Reading a minibinder interface, one substitution at a time

The starting design is a 67-residue minibinder that rests a helix and a sheet against its target, an H-NS family nucleoid-associated regulatory protein from Pseudoalteromonas. All structures and binding outcomes here are computed predictions, not laboratory measurements.

Target sequence: MPAKEKKIQVEDFKKEFTSALKRIRSMRKHLKGESLDSLVEMRDKFELLINERKEAEIAEAKALEDKKANIAMLRELMEEQGLTDSDLINPELVPGMKAKSPKYLYVDKDARKHRWNGKGIKPKIYKKLIESGVNIDKSCMARDVEPRLLAGTPPHPDL

Starting binder: SSLNPAVSANIIMQVLRDMRETGLDEVMLPFEFNGVDIEALGEREGDIVTILMVADDGSRREFRLRV

A model of the two together, with the target as the first chain:
């Protein structure tokens, strides 16, 4: 079986297919027998591909800008704290590290999100809530508050 | 320890980002590194941010940053 010949033929088709789609004259020639409904379906599929590419490019650009900003900030802060180049590590190279979901989430009147994992050091806002009589296990469980925020509903209906 | 320089640097960056996004002068962010829970408390006073990291393996680190 001429595997090399098949591979070249596939690459030639890909190039020919792409070239034909870039030229209206070629499209007219190769799509001559297609129904109107078929052409509409092709248009709709191209629009889908274009939108997918746009979303991917936006996400990639944002990820790159976030990465650059994080690296620049880290270098500046680490230098201020006297850390050496051996202490400077690209944050994207920290295998085994995960952010955790907090146990509690409180959204204040200014829509600011206060998080706490329920252990260790208690943030001042949670001390105040508890002292004022709020049952944070009823009112501030992140698993209950987050869906309400996503749905655009009040995050703390009982407060 | 769990609070090696790479982990610490990443946590610092995330605390500062969260403070910037929330506008809060006090944030608490939970992390896990290789099965060890880490709590990061960020507090801002004026142009100074203090970040305290406490890990379940007993390690602690504190950073003071001018922003």
């Amino acid at each position: 079986m001429p595997a090399k010949e098949k591979k070249i033929q596939v690459e030639d088709f890909k190039k020919e297919f792409t070239s034909a789609l870039k030229r209206i004259r070629s499209m007219r020639k190769h799509l001559k027998g297609e129904s109107l409904d078929s052409l509409v379906e092709m248009r709709d599929k191209f629009e889908l591909l274009i939108n997918e590419r746009k979303e991917a490019e936006i996400a990639e650009a944002k990820a790159l800008e976030d990465k650059k900003a994080n690296i620049a900030m880290l270098r500046e802060l680490m230098e201020e704290q006297g850390l050496t180049d051996s202490d400077l590590i690209n944050p994207e190279l920290v295998p085994g590290m995960k952010a955790k979901s907090p146990k509690y989430l409180y959204v204040d009147k200014d829509a600011r999100k206060h998080r706490w994992n329920g252990k260790g050091i208690k943030p001042k806002i949670y001390k105040k809530l508890i002292e004022s009589g709020v049952n944070i296990d009823k009112s501030c469980m992140a698993r209950d508050v987050e869906p309400r925020l996503l749905a655009g509903t009040p995050p703390h209906p009982d407060l | 320890s769990s609070l090696n320089p790479a982990v610490s640097a990443n946590i610092i960056m995330q605390v500062l980002r969260d403070m910037r996004e929330t506008g809060l002068d006090e944030v608490m962010l939970p992390f896990e590194f290789n099965g060890v829970d880490i709590e990061a408390l960020g507090e801002r006073e004026g142009d100074i941010v203090t970040i305290l990291m406490v890990a379940d393996d007993g390690s602690r680190r504190e950073f003071r940053l001018r922003v």

The binder's first strand and the following loop form backbone hydrogen bonds with target Gly96, Lys98 and Lys100. Its helix lies against target Pro91, Val94 and Met97, while its sheet covers target Ile121. Each variant is compared with the parent sequence, the best design so far.

What does L65F do in the binder's fourth strand? It is expected to make little difference. Phe65 reaches target Leu77, whereas leucine has no stable partner, but the added contact brings no clear gain and the parent stays.

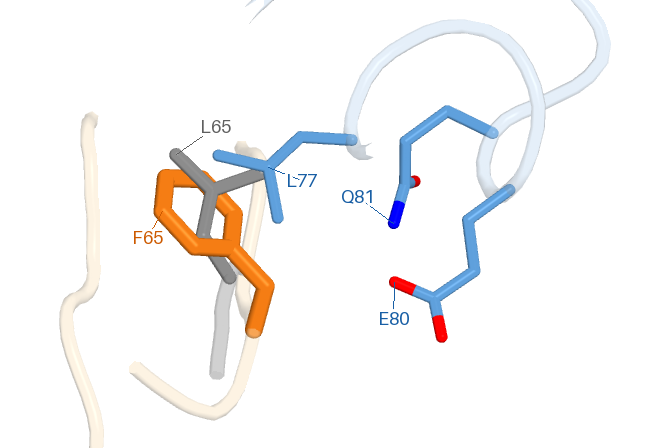
L65F beside target Leu77, Glu80 and Gln81, with the old side chain gray, the new one orange and target residues blue. These views use one predicted model apiece and draw its polar contacts as dashes; the text goes by what most predictions agree on, which may be fewer bonds.

How does P30L fare in the first strand? It is expected to help, and it enters the parent sequence. Like proline, Leu30 makes a backbone hydrogen bond with target Lys100 and touches Lys100, Pro102 and Asn117. These contacts do not explain the gain, though leucine may fit a strand better than proline's constrained ring.

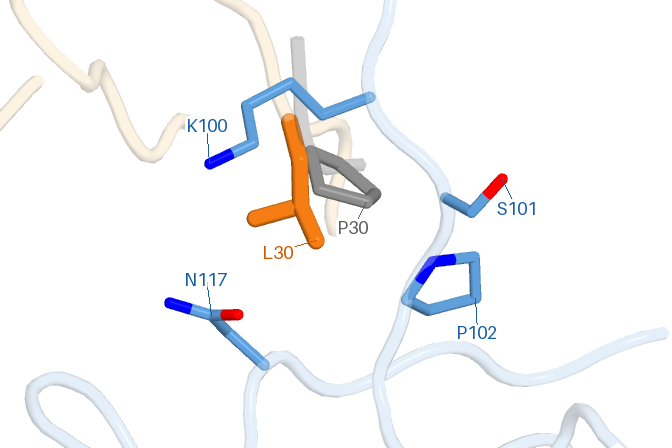
P30L with target Lys100, Ser101, Pro102 and Asn117.

What about N34Y, in the loop after that strand? This is expected to hurt badly. Binder Asn34 bonds through its backbone to target Gly96, but with tyrosine the binder cannot be reliably placed. Asparagine readily adopts unusual turn geometries, which this loop may need.

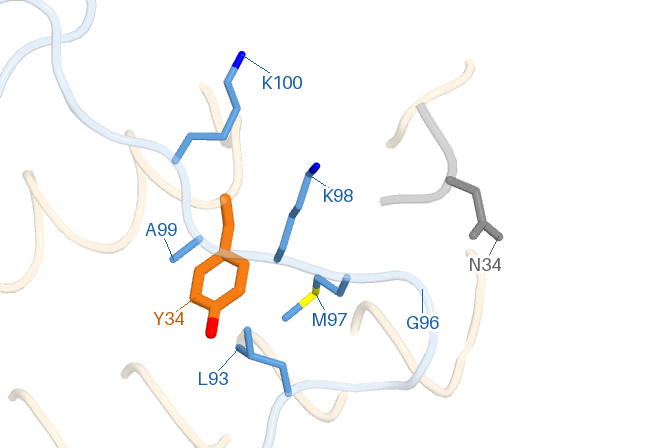
N34Y laid onto the parent's pose, near target Gly96, Met97 and Lys98.

Does R17W in the helix matter? Little change is expected, so Arg17 stays. The arginine hydrogen-bonds to the backbone of target Ile89 and touches Pro91, while tryptophan finds no lasting contact. A new bond from binder Gln14 to the target's Pro91 backbone may compensate.

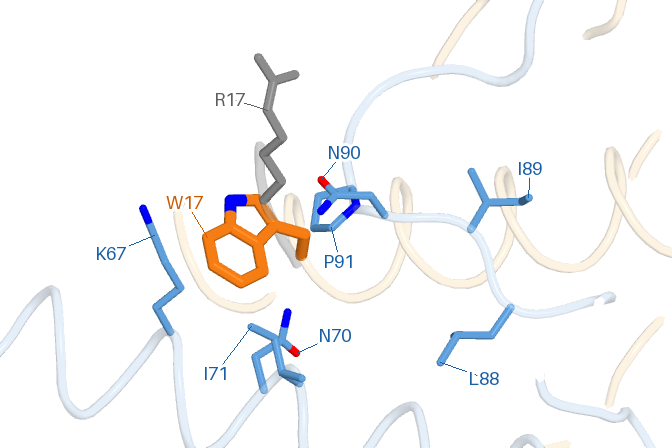
R17W with target Leu88, Ile89, Asn90 and Pro91.

What follows from F33N in the first strand? It is expected to hurt severely. Binder Phe33 lies against target Gly96 and Met97, and the variant has no dependable pose. A small polar amide probably cannot replace the ring's nonpolar packing.

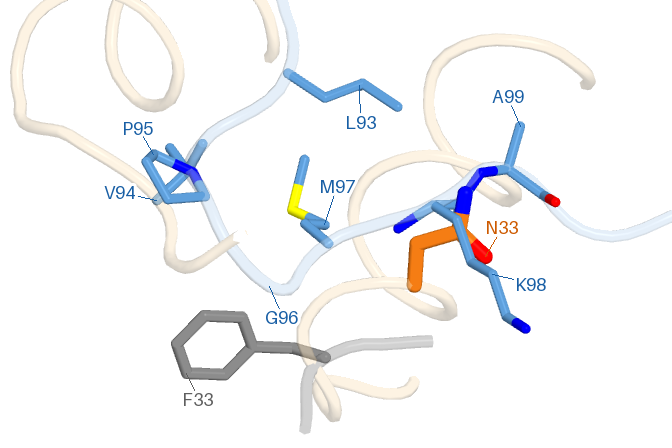
F33N laid onto the parent's pose, near target Pro95, Gly96 and Met97.

And E62K, a charge reversal in the fourth strand? It is expected neither to help nor to hurt, and is not kept. Neither side chain steadily touches the target, and new contacts from binder Ala6 and Gln14 bring no clear benefit.

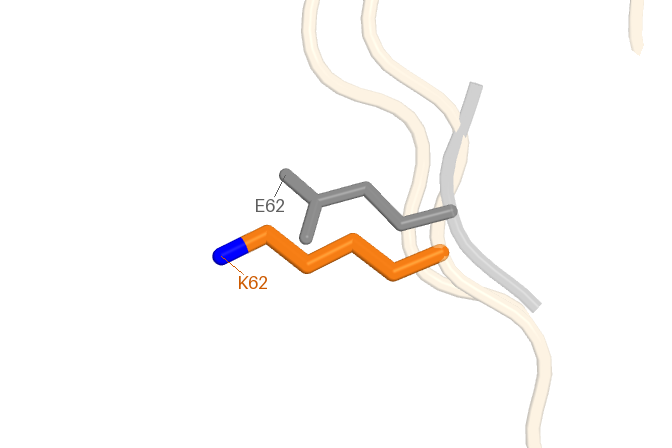
E62K, with no target residue close enough to draw.

What happens next door with R61Q? The prediction is about level, leaving the parent unchanged. Neither arginine nor glutamine holds on to the target, suggesting that this charge matters little to the interface.

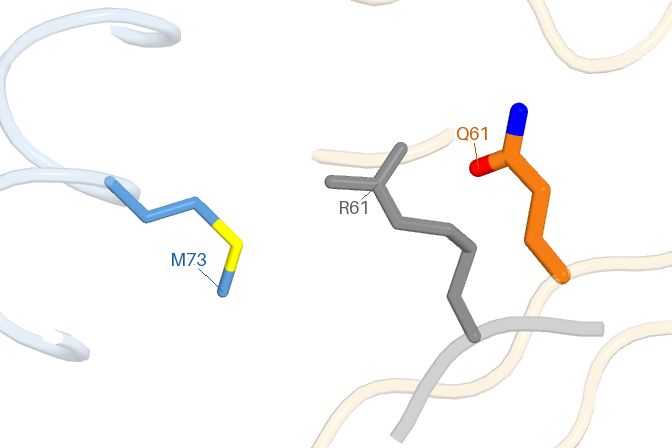
R61Q with target Met73.

How about E43Q in the second strand? This substitution is expected to help and is carried forward. Binder Glu43 only grazes target Lys124, and glutamine has no regular partner, so local contacts offer no explanation. Elsewhere, binder Ala6 meets target Gln81 and binder Arg66 forms a salt bridge with target Asp66, though neither need be the cause.

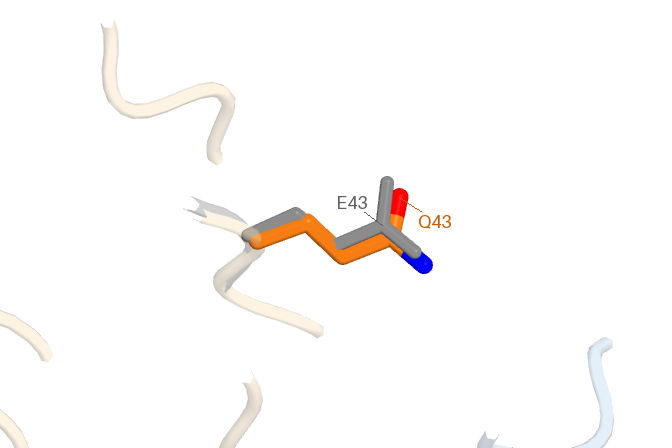
E43Q, with the earlier binder laid onto the variant's pose and no target residue close enough to draw.

What does F31L do in the first strand? It is expected to hurt. Binder Phe31 spans target Leu93 and Met97, while leucine reaches only Met97, and the salt bridge from binder Asp18 to target Arg115 also disappears. Despite some new contacts elsewhere, the broader ring seems to fill this nonpolar patch better.

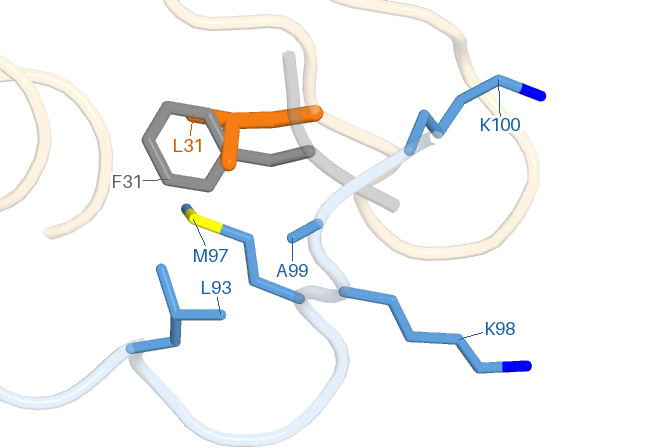
F31L with target Leu93, Met97 and Ala99.

How does the same strand take E26Q? The substitution is expected to hurt greatly. Binder Glu26 rests against target Pro123 and Lys124 and hydrogen-bonds to the Lys124 backbone. Glutamine keeps only the bond. Since the two side chains are similar in size, the negative charge probably helps seat this one beside the lysine.

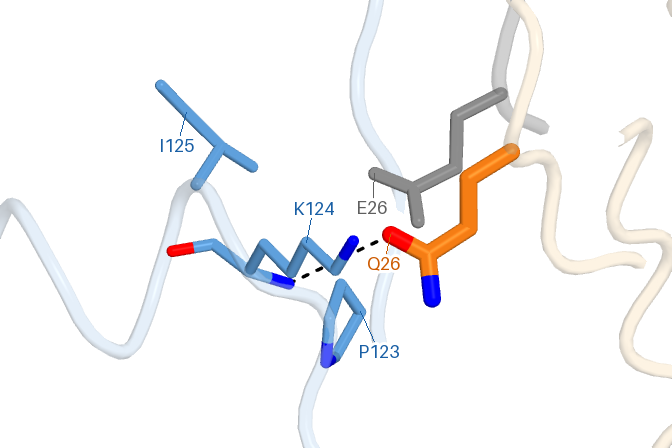
E26Q with target Pro123, Lys124 and Ile125.

What comes of I12A in the helix? Essentially no change is expected, and Ile12 remains. Isoleucine leans on target Leu74, which alanine merely brushes. That contact may be dispensable, or offset by new packing from binder Ile11 and Gln14.

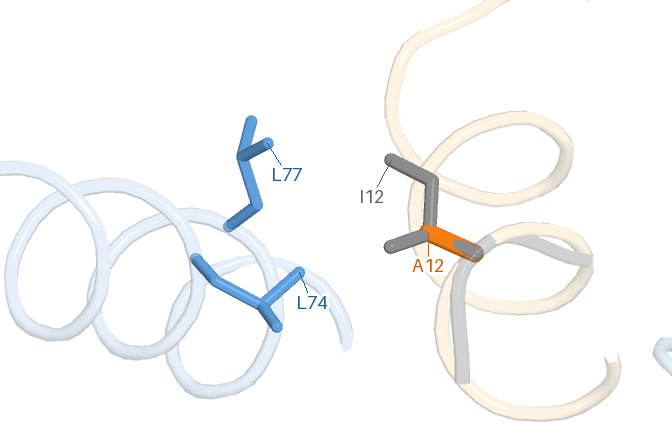
I12A with target Leu74 and Leu77.

Does N10F, also in the helix, alter the picture? It is expected to be roughly neutral and is not adopted. Binder Asn10 bonds to the backbone of target Glu92 and touches Val94 and Met97. Phenylalanine trades the bond for added packing against target Pro91 and Glu92, and the pose shifts, with gains and losses apparently cancelling.

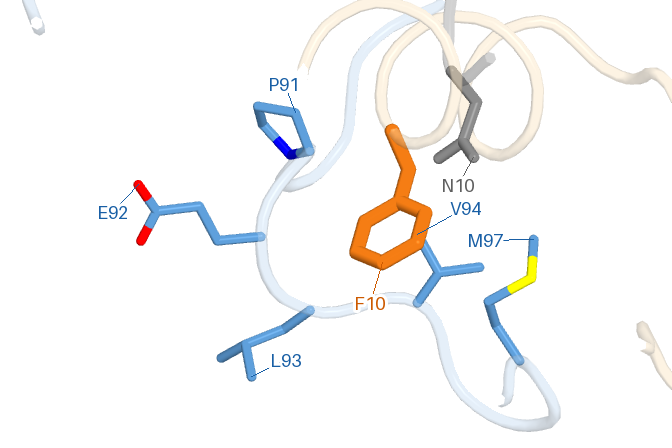
N10F with target Pro91, Glu92, Val94 and Met97.

Back in the loop, what does N34L bring? It is expected to hurt sharply. The parent's backbone bond to target Gly96 gives way to a complex with no trustworthy placement. With tyrosine and leucine both faring poorly, the loop plausibly depends on asparagine's turn geometry or small polar side chain.

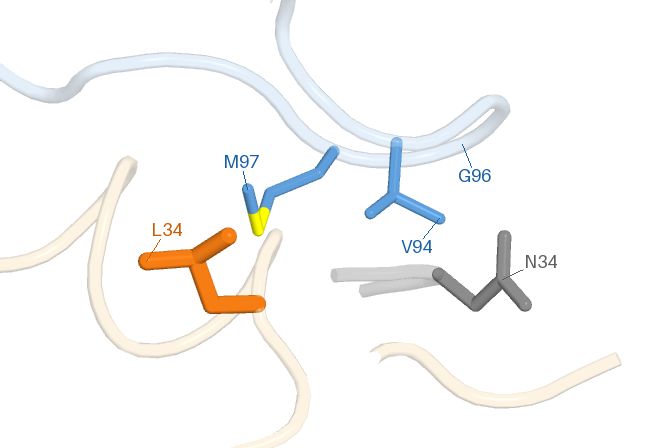
N34L laid onto the parent's pose, near target Val94, Gly96 and Met97.

Where does L30T leave the first strand? Threonine is expected to hurt, so Leu30 stays. The backbone bond and packing with target Lys100 survive, but contact with Pro102 and Asn117 is lost. Both proline and leucine touch those target residues, suggesting that nonpolar surface matters here.

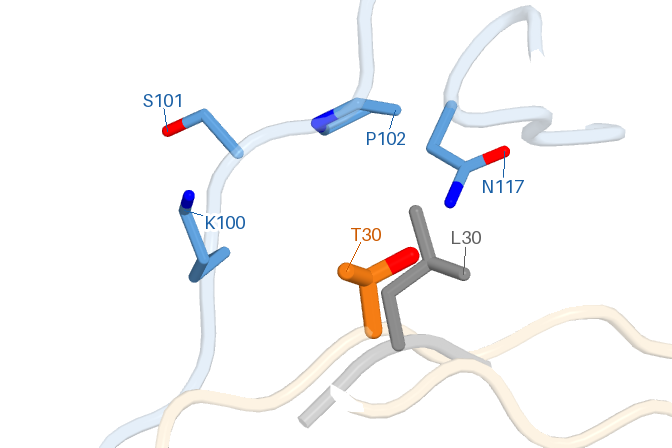
L30T with target Lys100, Pro102 and Asn117.

What about T22K in the helix? It is expected to hurt a great deal. Binder Thr22 only skims target Arg112, yet the lysine variant has no convincing pose. Repulsion between positive charges is a possible cause, though so faint a contact cannot establish it.

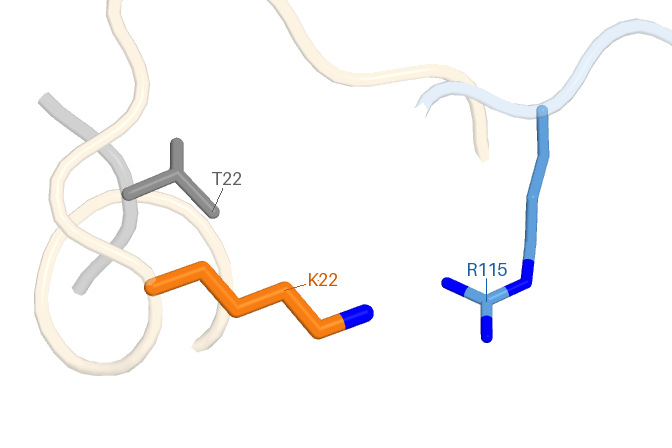
T22K laid onto the parent's pose, near target Arg115.

How does E39K play out in the second strand? This reversal is expected to hurt heavily. Binder Glu39 hydrogen-bonds to target Asn117, which lysine hardly reaches, and binder Glu26 also loses its hold on target Pro123 and Lys124. This lysine-rich stretch of the target probably disfavors another positive charge.

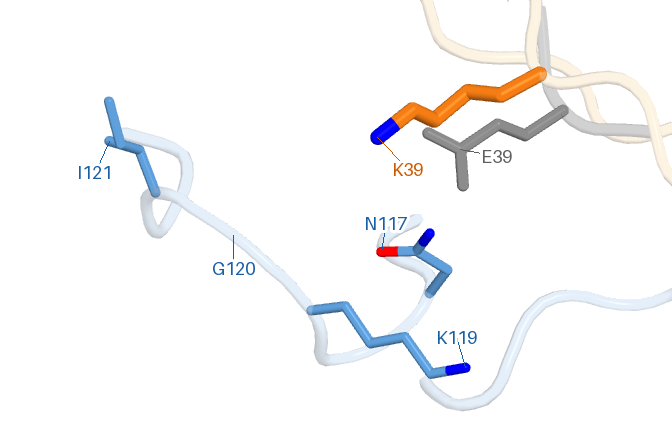
E39K with target Asn117, Lys119, Gly120 and Ile121.

What does M28Y do in the first strand? It is expected to help, and it joins the parent sequence. In the parent, Met28 touches only target Trp116, whereas Tyr28 also meets Pro102, Arg115, Asn117 and Pro123. The broad ring seems to fill this surface well enough to outweigh losses elsewhere, including the salt bridge from binder Asp18 to target Arg115.

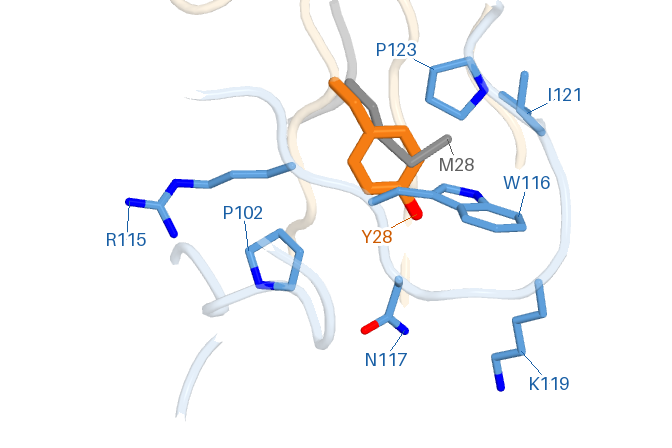
M28Y with target Pro102, Arg115, Trp116, Asn117 and Pro123.

The best design overall is P30L+E43Q+M28Y, which is predicted to bind far better than the start. Its sequence is: SSLNPAVSANIIMQVLRDMRETGLDEVYLLFEFNGVDIEALGQREGDIVTILMVADDGSRREFRLRV

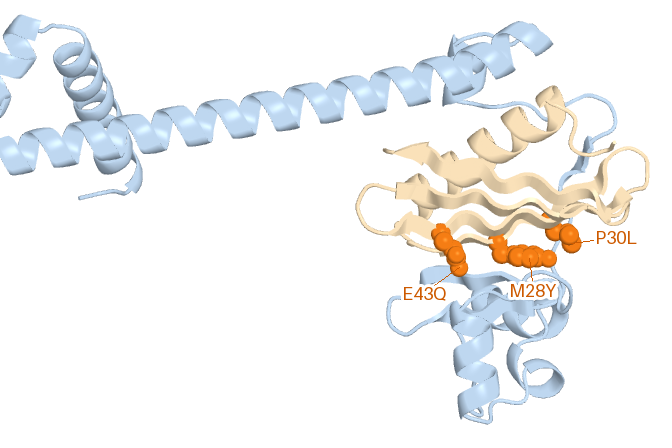
The whole final complex, with the target pale blue, the binder pale orange and the side chains of P30L+E43Q+M28Y as orange spheres.

The predictions favor a binder whose first strand and adjoining loop pair with the target backbone from Gly96 to Lys100, supported by large side chains. Binder Tyr28 spreads over the surface around target Trp116, binder Leu30 reaches target Pro102 and Asn117, and binder Phe31 and Phe33 cover target Met97. Asparagine is preferred at binder position 34, and glutamine over glutamate at 43, although the contacts do not explain the latter.

The predictions also favor acidic side chains at binder positions 26 and 39, facing the target stretch from Asn117 to Lys124. They disfavor lysine at binder positions 22 and 39, threonine at 30, smaller replacements for the rings at 31 and 33, and bulky hydrophobic residues at 34. Binder positions 10, 12, 17, 61, 62 and 65 tolerate the substitutions tried, without a clear predicted gain.